# Editing a nanobody against a Bosea cupin domain

The target is a cupin type-2 domain-containing protein from an unclassified Bosea, possibly a single domain of the full protein. Its site is a surface of β-strands and adjoining loops.

Target sequence: MRVIQPNSELEKWREGVLTSMRISAVVGSHQLCIFEQLCQPGLGAPMHAHTVEEILEVVEGQAEIRIEDEVMSVLPNQSVIVPAGSRHGFTNSGAGTLKVRATLASPVFEASYDDSEEVKRRYSPDAPP

Starting binder, a 124-residue nanobody: QVQLQESGGGLVQAGGSLRLSCAASEHVPIFQPMGWFRQAPGKEREFVAAIIGPDNSTYYADSVKGRFTISRDNAKRTQYLQMSSLKPEDTAVYYCAAIVYLNTKTGEVKDAYWGQGTQVTVSS

Computed backbone of the complex, before any changes:
Amino acid sequence: MRVIQPNSELEKWREGVLTSMRISAVVGSHQLCIFEQLCQPGLGAPMHAHTVEEILEVVEGQAEIRIEDEVMSVLPNQSVIVPAGSRHGFTNSGAGTLKVRATLASPVFEASYDDSEEVKRRYSPDAPP
Amino acid sequence: QVQLQESGGGLVQAGGSLRLSCAASEHVPIFQPMGWFRQAPGKEREFVAAIIGPDNSTYYADSVKGRFTISRDNAKRTQYLQMSSLKPEDTAVYYCAAIVYLNTKTGEVKDAYWGQGTQVTVSS
Repeated sequence: MRVIQPNSELEKWREGVLTSMRISAVVGSHQLCIFEQLCQPGLGAPMHAHTVEEILEVVEGQAEIRIEDEVMSVLPNQSVIVPAGSRHGFTNSGAGTLKVRATLASPVFEASYDDSEEVKRRYSPDAPP
Repeated sequence: QVQLQESGGGLVQAGGSLRLSCAASEHVPIFQPMGWFRQAPGKEREFVAAIIGPDNSTYYADSVKGRFTISRDNAKRTQYLQMSSLKPEDTAVYYCAAIVYLNTKTGEVKDAYWGQGTQVTVSS
């Protein structure tokens, strides 16, 4: 049994959004990844989709989450299930920092963004030192 | 505590205009989805307009599109409904809402915080 100690280093995902990849194929996961994001007010994730199911949890702050034509206010200790293939996004609806935790049914991160030339991002376990 | 206070209702002649205001308490998040709904006597409450997100995306019921404009001032925590070209069928109690769930295509609301309502009466 191996205890995973997540890297405390934050990656700038986009302006005002910092990401910590906590569990992925890089640390030996075969089916899931888990990451957290810190989002400044009014910022978050633009509309995008994954080929797999996602669970979005609000850990701190307040979020407006969009799934297709549905808009929901989500508070700490609440989660939403984003079906595989569904267009979704979220924004920090509050005045402080939003912290979300995302779980994908994939050991790597992949995303297709709306209205953007943004490159899909992935985690690879086979990158040698 | 979430509190919403509407103002600006009244009596107006057909073809006239009114501006409704809704002040939200500090417990309402700055970018909370906000909206207006209305209820005429003997009818169910219906969606009128919503303003969503930091980009102030707006959505309107077909019956008011082109005649009503929703806007907001985030610094004042106040939203507005500018109503123009008013018709007798616009007569209703208008409710401000801090929306928890909205379907933007259908106008369905499953959960919200509501104001007390303000009467709008359009005479023919």

Numbering is sequential along each chain and follows no antibody scheme. At the start, the binder's CDR3 runs along target D69 to S73, CDR2 meets target G42, E64, V71 and T91, and CDR1 reaches toward target Q62 and S93. All structures and binding effects here are computed rather than measured, and may be mistaken. Each step edits the parent, meaning the best design so far, and is compared with it.

## 1. T104->L

With T104->L in place, predicted binding is stronger than for the parent. In CDR3, threonine hydrogen-bonds to the backbone of target D69 through both its hydroxyl and its main chain. Leucine keeps the main-chain bond and rests against target V71. Covering that hydrophobic side chain is probably worth more than the hydroxyl's bond. The edit is carried forward.

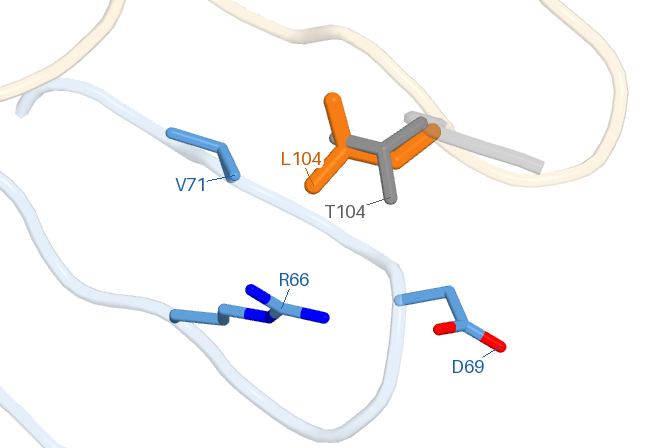
Binder T104->L beside target R66, D69 and V71, with the old side chain gray, the new one orange and target residues blue. In every panel, a dashed line is a polar contact in that particular model; a bond that most other predictions lack is treated as absent in the text.

## 2. Y101->Q

The CDR3 edit Y101->Q is predicted to enhance affinity. Glutamine, like tyrosine, hydrogen-bonds to target E70 and touches M72, but it no longer lies against E70. Binder N103 now contacts and hydrogen-bonds to that glutamate, and binder K110 forms a salt bridge with it. Removing the ring plausibly lets these polar partners gather around the carboxylate. This variant becomes the parent.

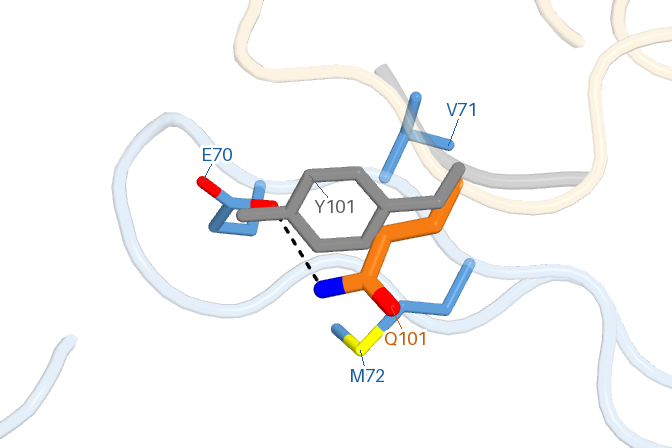
Binder Y101->Q with target E70, V71 and M72.

## 3. N103->Y

N103->Y, also in CDR3, seems to hurt predicted binding badly. Tyrosine still touches target E70 but lacks asparagine's hydrogen bond, and the K110 salt bridge disappears. Farther away, the backbone bonds from binder G53 to target E64 and from binder I99 to target S73 are lost. The ring appears to disrupt the polar cluster around E70, and the parent stays.

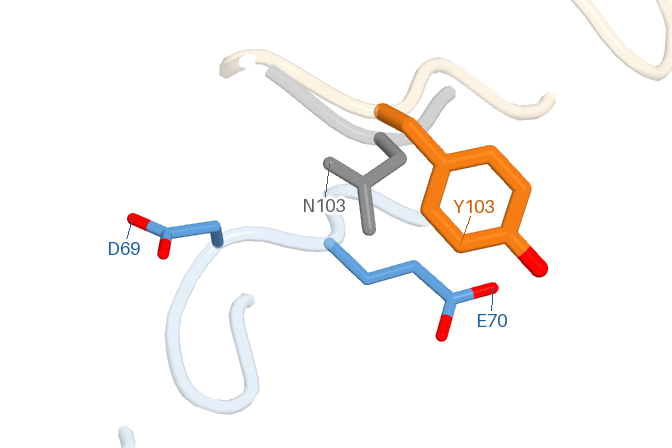
Binder N103->Y with target D69 and E70.

## 4. Q101->A

The Q101->A variant is predicted to be an impaired binder. Alanine only grazes target V71 and M72 and cannot hydrogen-bond to E70 as glutamine does. The N103 bond to E70 and the I99 bond to S73 also go. Glutamine's advantage over tyrosine therefore seems to involve reach and polarity as well as reduced bulk, and Q101 is retained.

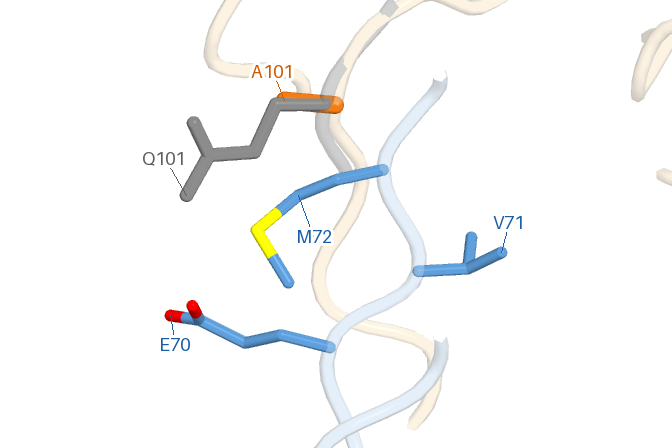
Binder Q101->A with target E70, V71 and M72.

## 5. F31->W

F31->W weakens the modelled interaction with the target. Either aromatic residue in this CDR1 position lies against target P41, G42 and S93 and makes a main-chain hydrogen bond with S93. The larger indole reaches no new partner, but the contacts do not explain the decline. The edit is dropped.

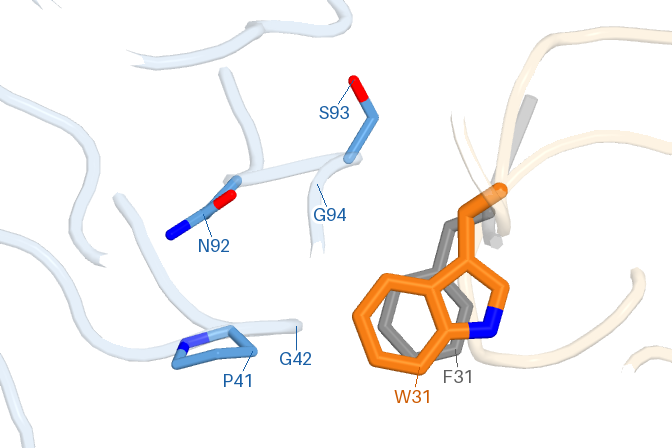
Binder F31->W with target P41, G42, N92, S93 and G94.

## 6. K105->N

K105->N appears to hurt binding in the prediction. Both side chains touch target D69 from CDR3, so the contacts give no clear cause. Lysine's positive charge may suit the acidic D69 and E70 better than a neutral amide, even without a salt bridge. K105 stays.

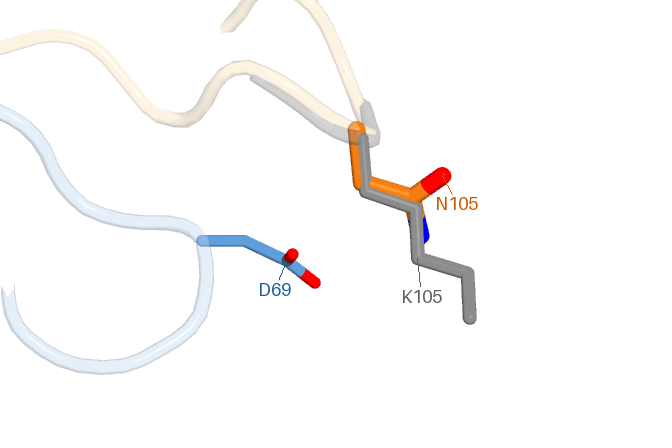
Binder K105->N with target D69.

## 7. N103->F

With N103->F, computed binding is far weaker than for the parent. Phenylalanine touches target E70 but has no side-chain donor to replace asparagine's hydrogen bond, and the K110 salt bridge is again lost. The more distant bonds broken in step 3 survive here, which points to disruption around E70 as the shared cause. The edit is not kept.

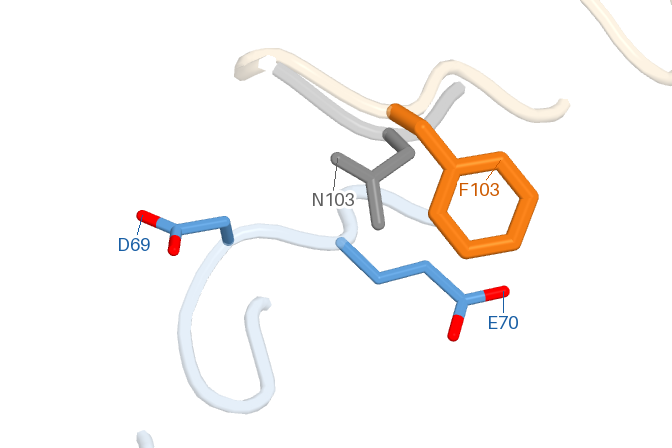
Binder N103->F with target D69 and E70.

## 8. I30->Y

The CDR1 edit I30->Y is expected to reduce affinity. Isoleucine engages target S93 through a main-chain hydrogen bond, which tyrosine preserves without adding a contact. The ring may be awkward to accommodate, although nothing in the contacts shows this. The parent is unchanged.

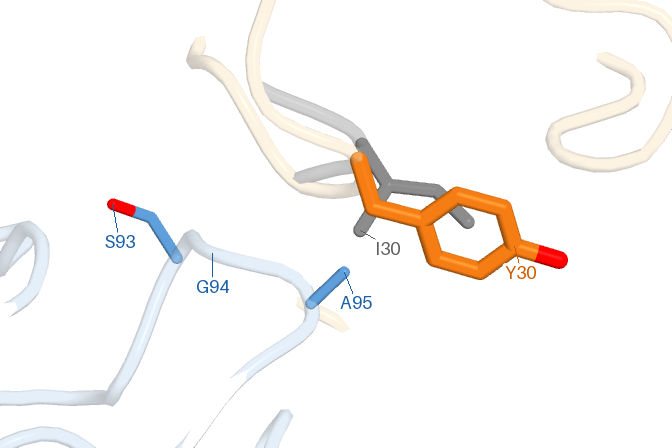
Binder I30->Y with target S93, G94 and A95.

## 9. F31->Q

F31->Q seems to harm modelled binding. Glutamine still touches target S93 but loses phenylalanine's main-chain bond to it and the contacts with P41 and G42. Binder I52 replaces P33 against target E64, and the I99 bond to S73 goes. A flexible polar chain probably covers this loop surface less well than a phenyl ring, so F31 remains.

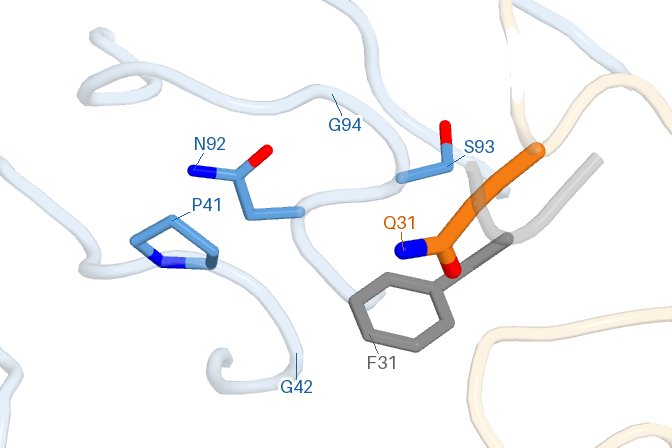
Binder F31->Q with target P41, G42, N92, S93 and G94.

## 10. I30->V + G53->Y

The I30->V + G53->Y variant is predicted to be roughly equivalent to the parent. Valine keeps the main-chain bond with target S93. In CDR2, tyrosine loses glycine's backbone bond to target E64 and only brushes T91. Binder L104 gains contact with target R66, while binder P29, I52 and I99 lose their links to Q62, V71 and S73, respectively. The effects of the two edits cannot be separated, and neither is carried forward from this step.

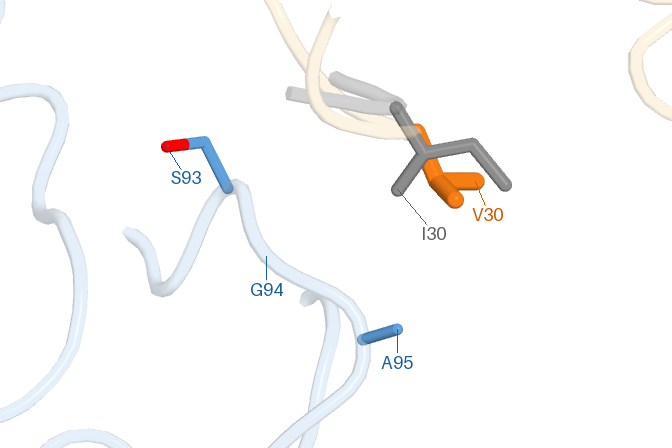
Binder I30->V with target S93, G94 and A95.

## 11. I30->P

I30->P leaves the predicted interaction about as it was. Proline has no backbone NH, and the main-chain bond with target S93 disappears, but its ring settles against target G94 and A95. The new contact may offset the lost bond. The parent keeps I30.

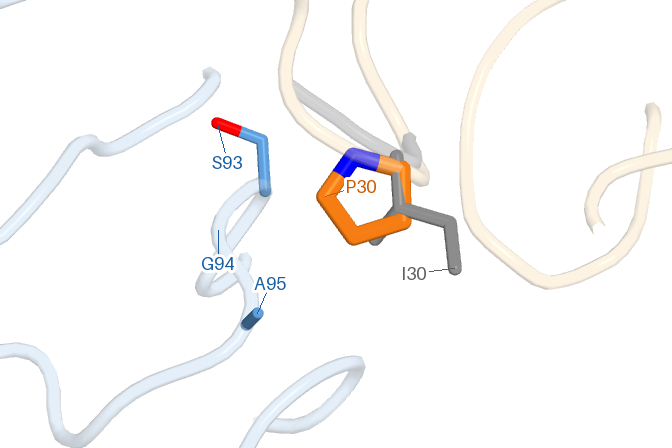
Binder I30->P with target S93, G94 and A95.

## 12. I52->V

I52->V, in CDR2, seems to matter little for computed binding. Isoleucine rests on target V71, whereas the shorter valine makes only a glancing contact with E64. The lost contact may be dispensable because binder L104 also covers V71. The edit is not adopted.

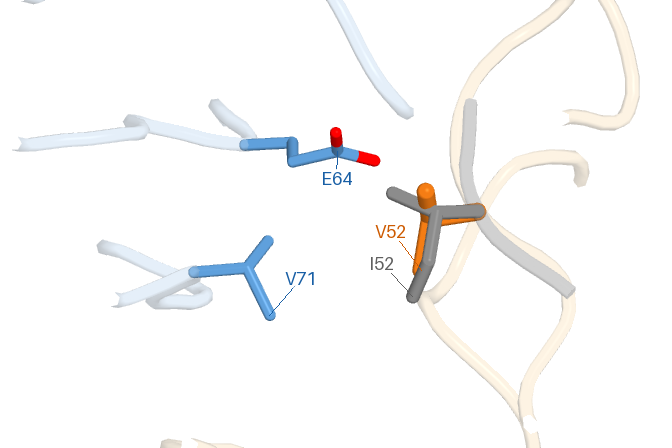
Binder I52->V with target E64 and V71.

## 13. I52->Y + N103->H

With I52->Y + N103->H, expected binding is much weaker than for the parent. Tyrosine leaves target V71 and scarcely meets E64, while histidine touches E70 without asparagine's hydrogen bond. The bonds from binder Y59 to target R66 and from I99 to S73 also vanish. Binder L104 gains contacts with R66 and D69, and K105 forms a salt bridge with D69, but these evidently do not compensate. The result fits the other rings tried at position 103, although I52->Y may share the blame. Both edits are dropped.

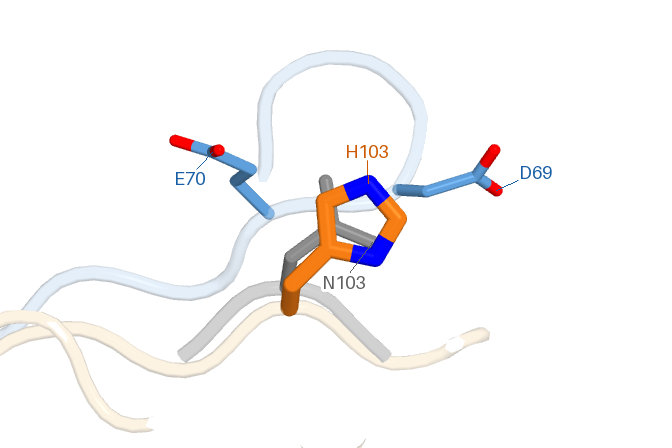
Binder N103->H with target D69 and E70.

## 14. P29->R

The CDR1 edit P29->R is predicted to reduce affinity sharply. Arginine touches target Q62, as proline does. Binder I30 gains contact with target G94, and the G53 backbone bond to E64 is lost. These shifts hardly account for so large a drop; proline's rigidity may help shape the loop. P29 stays.

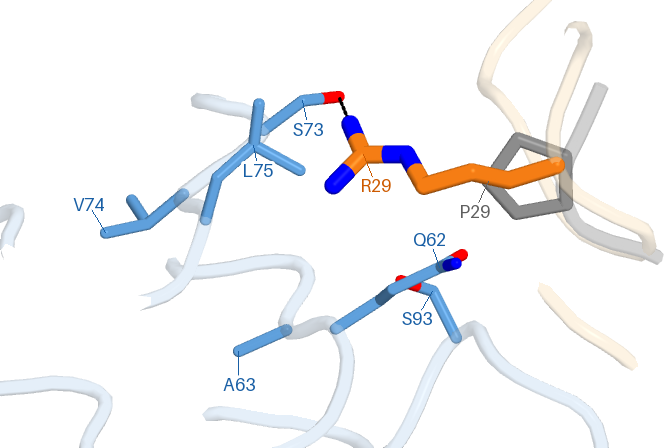
Binder P29->R with target Q62, A63, S73, V74, L75 and S93.

## 15. G53->Y + P54->A

G53->Y + P54->A seems to help predicted binding. In this CDR2 pair, tyrosine keeps glycine's backbone bond to target E64 and spreads over G42, T91 and S93. Alanine retains proline's contact with T91, gives up G42 and adds its own backbone bond to E64, plausibly through the NH that proline lacks. Binder P33 gains contact with target V71, while P29 leaves Q62 and F31 leaves P41 and G42.

The tyrosine made little contact beside P54 in step 10, suggesting that these edits cooperate, though neither is tested alone. Both are carried forward.

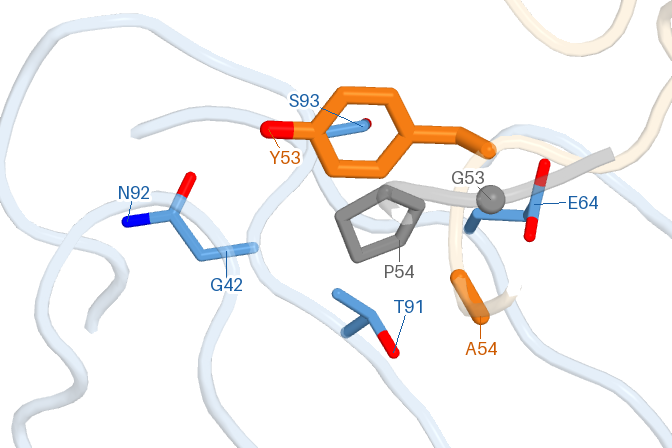
Binder G53->Y + P54->A with target G42, E64, T91, N92 and S93.

## Final design and what the target favors

The best design overall combines G53->Y + P54->A + Y101->Q + T104->L. It is predicted to bind far better than the starting nanobody, and its interface is modelled with confidence.

Final sequence: QVQLQESGGGLVQAGGSLRLSCAASEHVPIFQPMGWFRQAPGKEREFVAAIIYADNSTYYADSVKGRFTISRDNAKRTQYLQMSSLKPEDTAVYYCAAIVQLNLKTGEVKDAYWGQGTQVTVSS

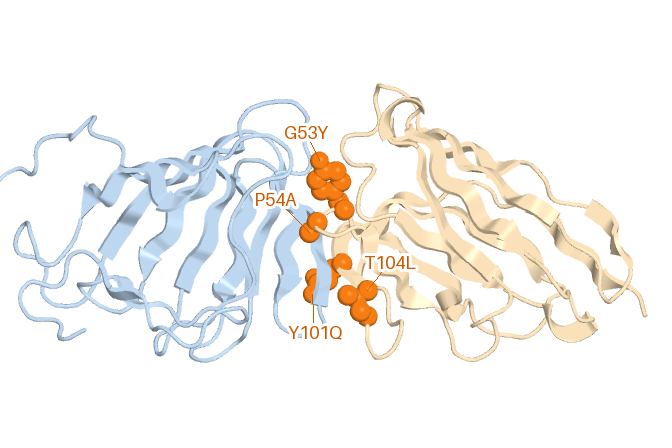
The final complex, with the target pale blue, the binder pale orange and side chains that differ from the start as orange spheres.

The predictions favor a CDR3 that pairs with the target's backbone, with binder V100, L102 and L104 bonding to S73, V71 and D69. Around target E70, they favor amides at binder 101 and 103, supported by K110. Target V71 suits a hydrophobic neighbor such as binder L104, and lysine is preferred to asparagine at binder 105, beside D69. In CDR2, the favored pair is Y53 with A54, which covers target G42, T91 and S93 and offers backbone bonds to E64.

Proline at binder 30 and valine at 52 are tolerated without predicted gain. The predictions argue against alanine at 101, tyrosine at 30 and either tryptophan or glutamine in place of F31, and most strongly against arginine in place of P29 or an aromatic ring in place of N103.